Variants of an antibody Fv designed against a clan AA aspartic protease from Cyanobacteriota

Target protease: MIHGVVNLRREATLSLVVGNYSSGQREFINTVIDTGFDGFLSLPSEIITRLGLPWTISNPATLGDGSEVLFDFYTATVIWDGQYREVDIAASETEPLLGMAMLYGYRLQVDNVEGGIVEIKAL

Starting Fv: VH: QVQLVQSGAEVKKPGASVKVSCKASGYTFTKHHINWVRQAPGQGLEWMGWINPKNGGTDYAQKVQGRVTMTADTSTSTAYMDLRSLRSDDTAVYYCARLLLISNEGDEDVWGQGTTVTVSS VL: DIVMTQTPLSLSVTPGQPASISCKSSQSSWEIENNALRYWYLQKPGQPPQLLIYELSKRASGVPDRFSGSGSGTDFTLKISRVEAEDVGIYYCMQEFFLLPTFGQGTKVEIK

Here is the predicted structure of the unmutated complex.
């Protein structure tokens, strides 16, 4: 069972340890759960650099205005539901996001009020 | 077949240093961290730190920070723990271990036989 | 600093009876609950520790199914459904945060 909280901006949030297994560098990251994001986790480049996360690939994607943008991906290790899990990190300058790939196989329940409980449970 | 074999017992005086060795066999030495855990007589287990043999990276428990150096020699598949400025409360059995902390299914927790270090004042 | 507290510190058990050992983290927060990895070790007399349970409830290779782990929040428990003579030793819980393990004080289990 994983727990989080709804913040003052009406966002479902979750604190997650993200790290680099090889160096042992790690950080608690407050993430916003975004069911519209199909990846695992997105992080700004400052955190990626601070953790020394290894680059994996660049992939082009088409934005809503028809432009193409290269998105850089990195590899991190997280602790998820009592297990280490290696996950892809999308580099993005937004606040950290937790996506549907991370939640796959889990039920997300949100008491959508200020300070409301977020619960994530394996199906 | 995976083994960690440690150096023999040591008797030291306060203020001296000790270097314990841990030779690994039966697996790819650079793919796993080596942890060091000690146990004072009649006491519990105390984690001291780990070394990543691939890159020499380390992390030390706060209690021993500044007095311990962990190293690895990949040519001999041997990890070392050097504890300096010994005190009587450093008397313990020192274990090296490949802990099942990050692993795929099939990896095993592996412990050395232990090295007794006695610091007598 | 996080302290892992085991209860009880000592057990004397008649063979065939159940036993239960609890481990509690000193901190109660979602950072701890979401991000803690939880383990149980047995140290038999004169031997190094051996892993019994990893990832809260998974048995290590060769560990009999009379051993089970469970827990939630800051608390986790090792249960032995029927204690046997070979189960004698000191049991340690361990909680780990991204390569930072912390052991409990130990629980001595004796037969009789």
């Amino acid at each position: 069972m994983i727990h989080g909280v709804v913040n003052l901006r009406r966002e479902a949030t979750l604190s997650l340890v993200v790290g680099n297994y090889s160096s042992g560098q790690r950080e608690f990251i407050n993430t916003v759960i975004d069911t519209g994001f199909d990846g695992f986790l997105s992080l700004p480049s400052e955190i990626i650099t601070r953790l020394g996360l290894p680059w994996t690939i660049s992939n082009p994607a088409t934005l809503g205005d028809g432009s193409e943008v290269l998105f850089d991906f990195y590899t991190a290790t997280v602790i998820w539901d009592g297990q280490y899990r290696e996950v892809d990190i999308a580099a993005s300058e937004t606040e950290p996001l937790l996506g549907m790939a991370m939640l796959y196989g889990y039920r997300l329940q949100v008491d959508n009020v200020e300070g409301g409980i977020v619960e994530i449970k394996a199906l | 077949q995976v083994q960690l074999v440690q150096s023999g017992a040591e008797v030291k005086k306060p203020g001296a240093s000790v270097k314990v060795s841990c030779k690994a066999s039966g697996y790819t030495f650079t793919k796993h961290h080596i942890n060091w855990v000690r146990q004072a007589p009649g006491q519990g287990l105390e984690w001291m730190g780990w070394i990543n043999p691939k890159n020499g990276g380390t992390d030390y428990a706060q209690k021993v920070q500044g007095r311990v150096t962990m190293t690895a020699d990949t040519s001999t598949s041997t990890a070392y723990m050097d504890l300096r400025s010994l005190r009587s409360d450093d008397t313990a059995v020192y274990y090296c271990a490949r802990l099942l902390l990050i692993s795929n299914e099939g990896d095993e927790d592996v412990w050395g036989q232990g090295t007794t270090v006695t610091v007598s004042s | 600093d996080i302290v892992m507290t085991q209860t009880p510190l000592s057990l004397s058990v008649t063979p065939g009876q159940p036993a239960s050992i609890s481990c509690k983290s000193s901190q109660s927060s979602w950072e701890i609950e979401n991000n803690a990895l939880r383990y149980w070790y047995l140290q038999k007399p004169g031997q190094p520790p051996q892993l019994l349970i990893y990832e809260l409830s998974k048995r290590a290779s060769g560990v009999p199914d009379r051993f089970s782990g469970s827990g939630s929040g800051t608390d986790f428990t090792l249960k032995i459904s029927r204690v046997e003579a070979e189960d004698v030793g000191i049991y340690y819980c361990m909680q780990e945060f991204f390569l930072l393990p912390t052991f409990g004080q130990g629980t001595k289990v004796e037969i009789k």

The site comprised strand residues around I2, V17, I79 and Y84, together with the Y21–S23 loop. The heavy chain mainly met the loop, while the light chain lay across the strands. Binder residues carry the prefix H: (heavy) or L: (light), target residues carry none, and numbering is sequential along each chain. All structures and binding effects described here were computed, not measured. Each mutant was made from the baseline, the best design up to that point, and compared with it.

1. F to Y at position L:98 lowered predicted affinity. The phenylalanine had sat among V17, G19, N20, Y21, R26, T77, I79 and Y84. Tyrosine hydrogen-bonded to the G19 and T77 backbones but lost N20 and Y21, and the heavy chain lost loop contacts. Accommodating the hydroxyl may have cost more than its bonds returned.

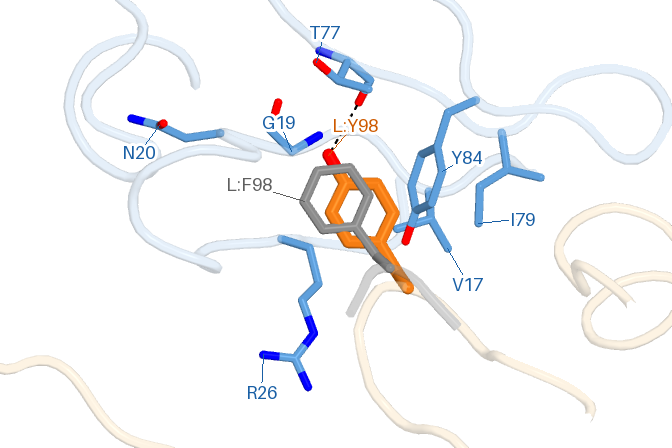
F to Y at L:98 among V17, G19, N20, R26, T77, I79 and Y84, with the old side chain gray, the new one orange and target residues blue. The close-ups each come from a single predicted structure, whose polar contacts are dashed; only those that persist from model to model count as bonds in the text.

2. L to V at position H:101 left the ranking about the same. Leucine had only grazed Y84, whereas valine rested against Y21 and Y84, a closer fit that brought no evident benefit.

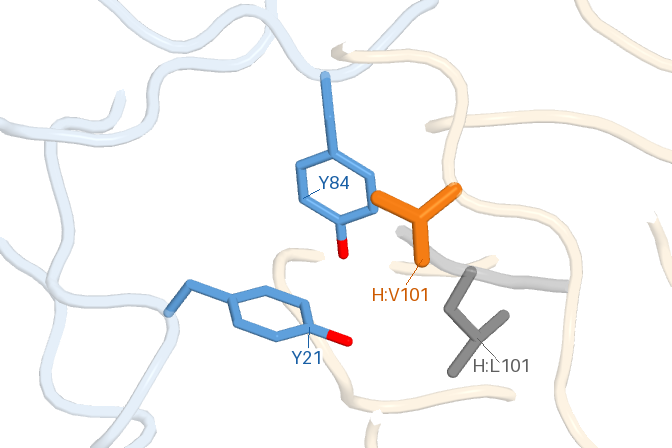
L to V at H:101, beside Y21 and Y84.

3. G to A at position H:57 ranked higher and became the baseline. Glycine had made no lasting contact. The added methyl group met S23, and H:N55 gained a hydrogen bond to the S22 backbone, suggesting that CDR-H2 sat better against the loop.

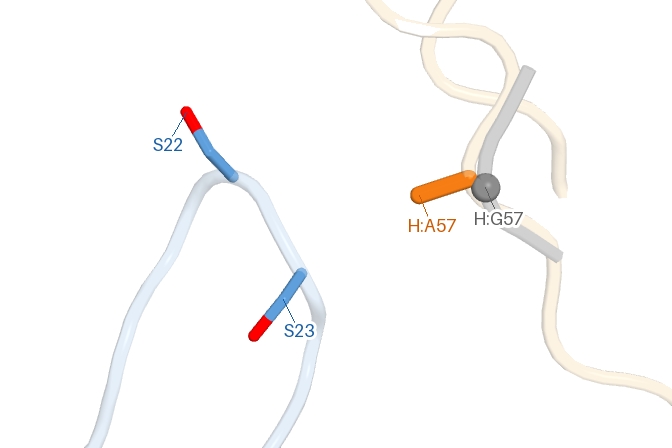
G to A at H:57, beside S22 and S23.

4. N to Y at position H:55, N to W at L:34 and F to V at L:98 together underperformed severely in silico. The tryptophan added contacts with L14, S15, L16, W80 and G82. However, H:Y55 and H:N52 no longer bonded to the S22 backbone, and L:V98 all but vacated the phenylalanine's pocket. These losses probably outweighed the gains.

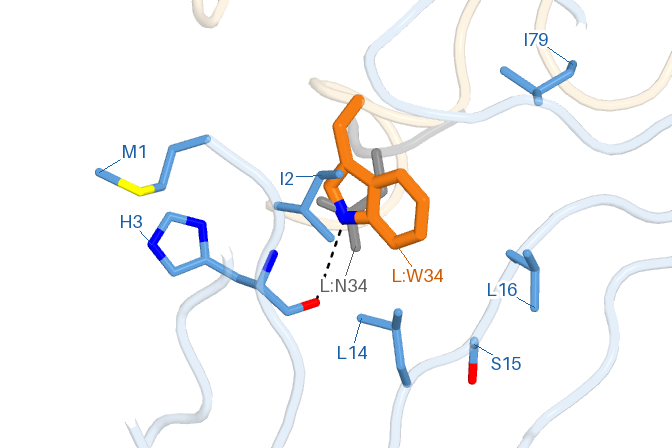
N to W at L:34, with M1–H3, L14–L16 and I79.

5. F to I at position L:97 raised predicted affinity and was carried forward. Phenylalanine had brushed R26, and isoleucine made similarly faint contact with R26, F28 and I79. The benefit may have been indirect, since L:E31 gained a hydrogen bond to S15 and L:N35 reached F28.

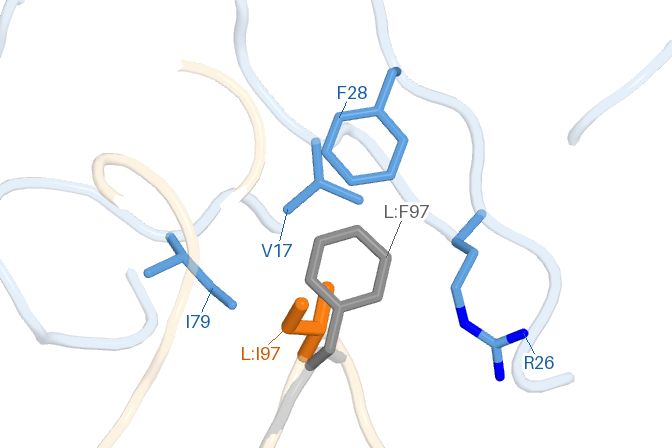
F to I at L:97, near V17, R26, F28 and I79.

6. L to G at position L:99 made the Fv far less likely to bind, by the model. The residue's backbone still bonded to Y84, but its contact with Y21 vanished, as did the L:E31–S15 hydrogen bond. Glycine may have both uncovered Y21 and made CDR-L3 too flexible.

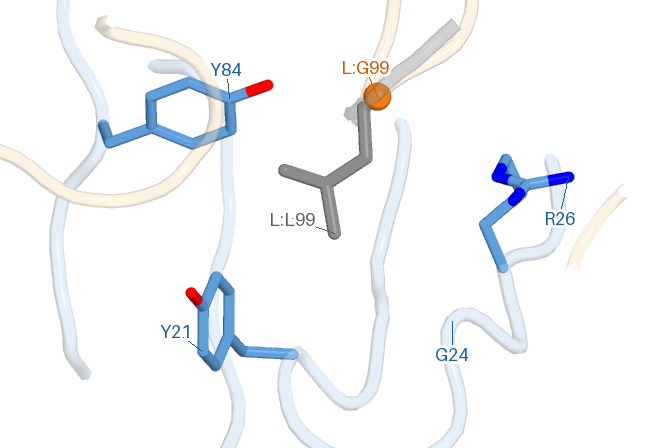
L to G at L:99, with Y21, G24, R26 and Y84.

7. L to F at position H:101, N to F at L:34 and F to P at L:98 jointly ranked far lower. The Fv adopted a different pose, in which L:P98 met only F28 and H:F101 lay against R26, away from Y21 and Y84. L:F34 lost the asparagine's hold on I2 and the backbone of target H3. The individual effects could not be separated.

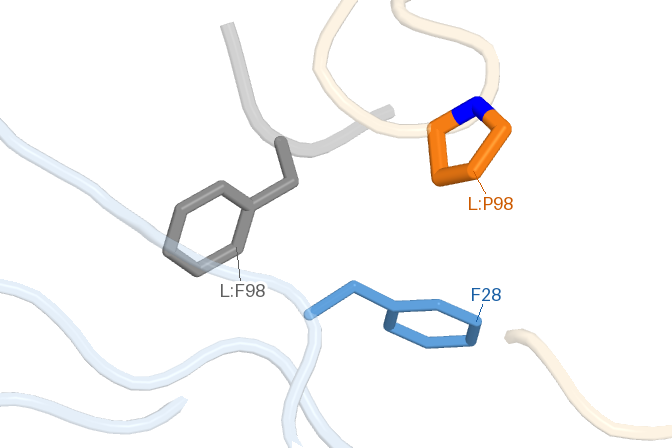
F to P at L:98 near F28, with the old binder laid onto the new pose.

8. F to I at position L:98 was predicted to be harmful. Isoleucine stayed in the pocket and reached V78 and I79, but gave up packing against N20, Y21 and R26. A branched aliphatic group apparently could not span the site as the flat ring had.

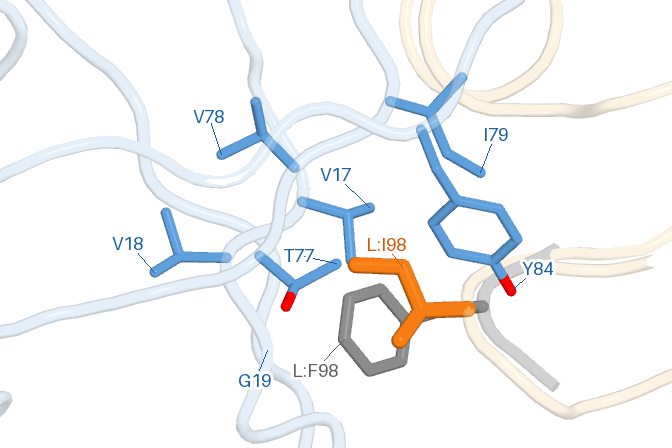
F to I at L:98, among V17–G19, T77–I79 and Y84.

9. W to L at position L:30 was predicted to be harmless, though no improvement. Leucine kept the contacts with target H3 and G4 but lost I117, suggesting that the indole's extra reach mattered little.

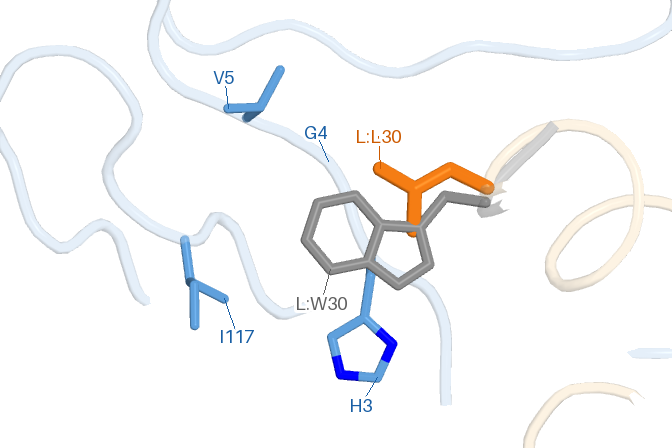
W to L at L:30, beside target H3, G4, V5 and I117.

10. With F to H at position L:98, predicted affinity was far lower. Histidine left the pocket for F28 and the Fv shifted, separating H:H33 from Y21 and H:W50 from G24. New hydrogen bonds to Q83 and Y84 did not compensate. The smaller, polar ring was probably a poor match for this largely hydrophobic pocket.

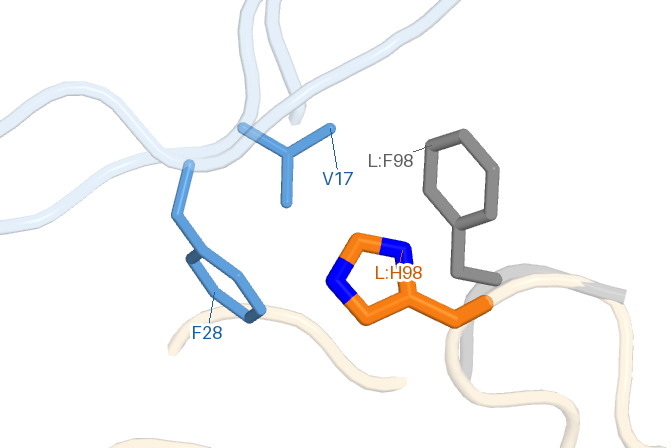
F to H at L:98 near V17 and F28, with the old binder laid onto the new pose.

11. A mutant combining N to S at position H:52, E to K at L:31 and L to S at L:37 underperformed in silico. H:S52 lost the hydrogen bonds to S22, L:K31 kept F28 but released S15, and L:S37 no longer reached I79 or G82–Y84. Any of these losses could have contributed.

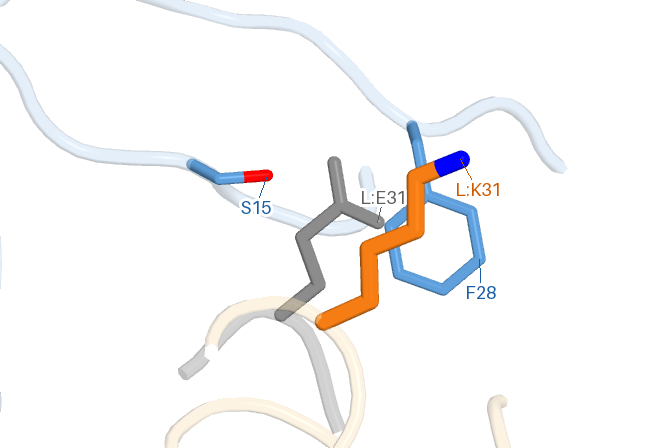
E to K at L:31, beside S15 and F28.

12. F to V at position L:98, now alone, ranked far lower. Valine touched only F28, and the pose shifted with the same losses at Y21 and G24 as with histidine. It was presumably too small to fill the pocket, which could also account for much of the drop in mutant 4.

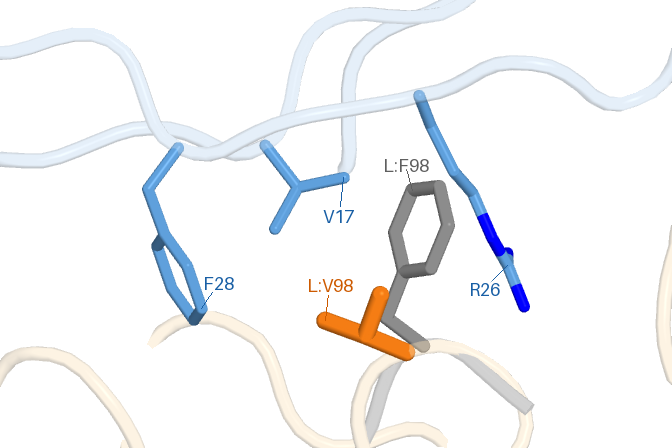
F to V at L:98 near V17, R26 and F28, with the old binder laid onto the new pose.

13. I to Y at position H:102 left predicted affinity essentially unchanged. Tyrosine retained Y21 and Y84 and added T77, so extra bulk seemed to be tolerated without being rewarded.

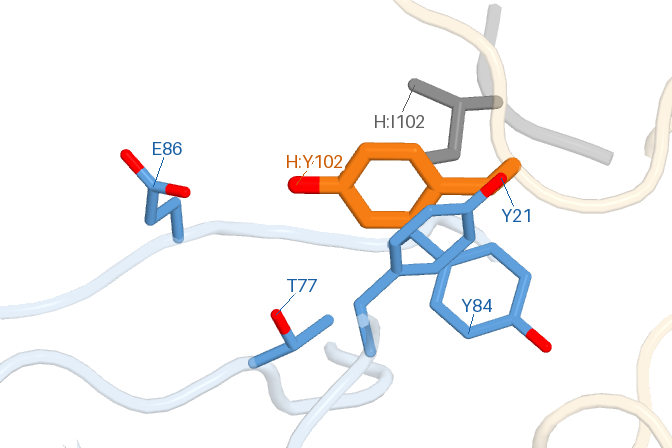
I to Y at H:102, with Y21, T77, Y84 and E86.

14. N to E at position H:52 made binding less likely, by the model. Asparagine had hydrogen-bonded to the backbone and side chain of S22, which glutamate scarcely met. H:H33 and H:N55 also lost bonds to the loop backbone. A longer, charged side chain with no donor probably disrupted this network.

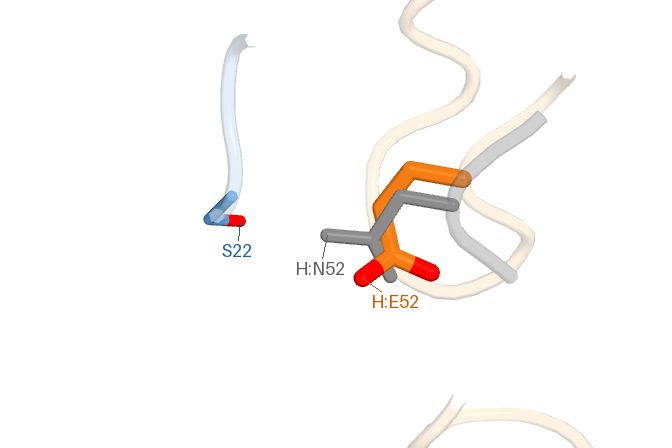
N to E at H:52, beside S22.

15. L to Q at position L:99 ranked about level with the baseline. Glutamine preserved the Y21 contact and the backbone bond to Y84, and added a hydrogen bond to the Y21 backbone. Set against glycine, this suggested that reaching Y21 mattered more than hydrophobicity.

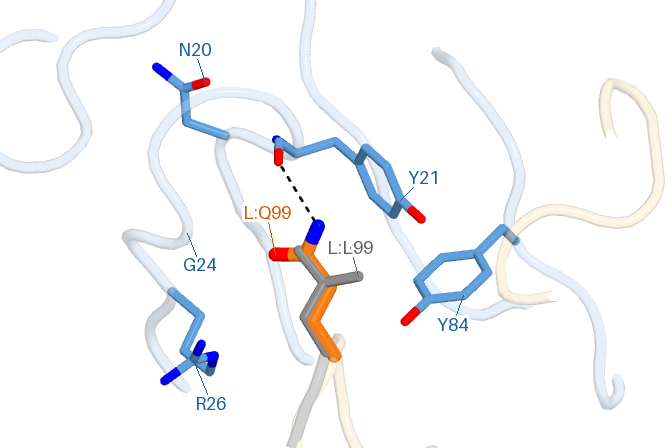
L to Q at L:99, with N20, Y21, G24, R26 and Y84.

16. I to V at position H:102, L to V at L:37 and E to D at L:96 together outperformed the baseline in silico and were retained. H:V102 still met Y21 and Y84, and L:V37 still covered I79 and G82–Y84. L:D96 kept the hydrogen bond to Y84 but no longer pressed against it, while the L:F98 backbone gained a bond to that residue. The shorter side chains may have let Y84 settle better, although no single mutation could be credited.

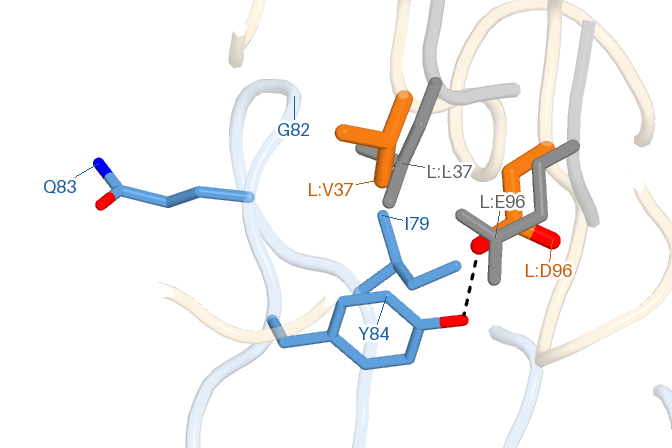
L to V at L:37 and E to D at L:96, with I79, G82, Q83 and Y84.

17. K to I at position L:58 was predicted to be neutral and was not kept. Lysine had only skimmed Q83, and isoleucine made no persistent contact, consistent with a peripheral position.

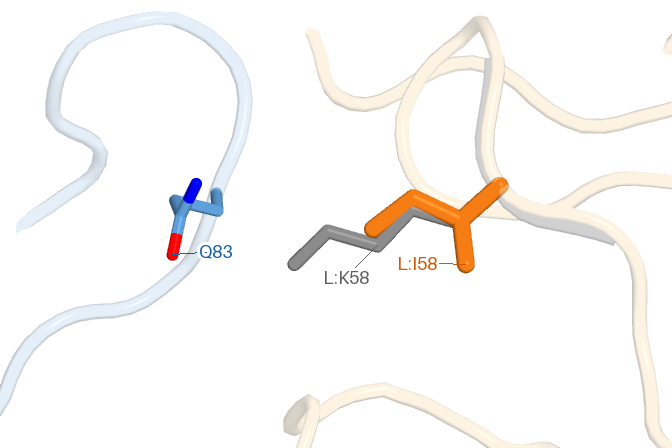
K to I at L:58, near Q83.

Mutant 16 was the best design overall and ranked far higher than the start, with a confidently predicted interface. It carried H:A57, H:V102, L:V37, L:D96 and L:I97.

Final Fv: VH: QVQLVQSGAEVKKPGASVKVSCKASGYTFTKHHINWVRQAPGQGLEWMGWINPKNGATDYAQKVQGRVTMTADTSTSTAYMDLRSLRSDDTAVYYCARLLLVSNEGDEDVWGQGTTVTVSS VL: DIVMTQTPLSLSVTPGQPASISCKSSQSSWEIENNAVRYWYLQKPGQPPQLLIYELSKRASGVPDRFSGSGSGTDFTLKISRVEAEDVGIYYCMQDIFLLPTFGQGTKVEIK

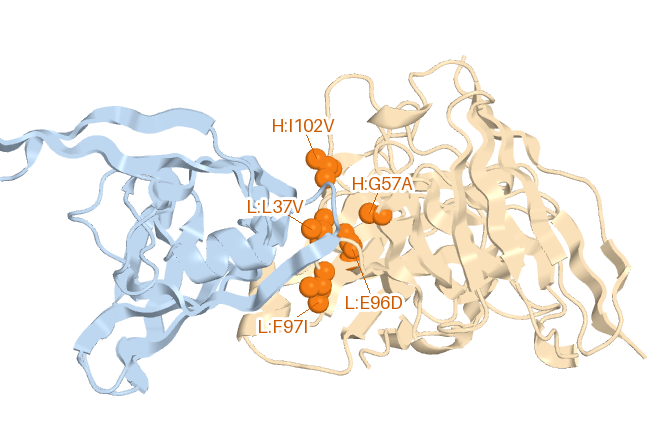
The final complex, with the target pale blue, the binder pale orange and side chains that differ from the start as orange spheres.

For this target, the predictions favored phenylalanine at L:98, in the pocket lined by V17, G19, T77 and Y84, and a neighbor at L:99 long enough to reach Y21, either leucine or glutamine. Along the Y21–S23 loop, they favored a hydrogen-bonding asparagine at H:52 and alanine over glycine at H:57. Around Y84 they preferred a compact set, valines at H:102 and L:37 with aspartate at L:96, assessed only as a group. Isoleucine was preferred to phenylalanine at L:97, while H:101, L:30 and L:58 tolerated the single substitutions tried. The predictions argued against glutamate at H:52, glycine at L:99 and every tested replacement of L:F98, especially histidine and valine, with which the modelled Fv shifted on the target.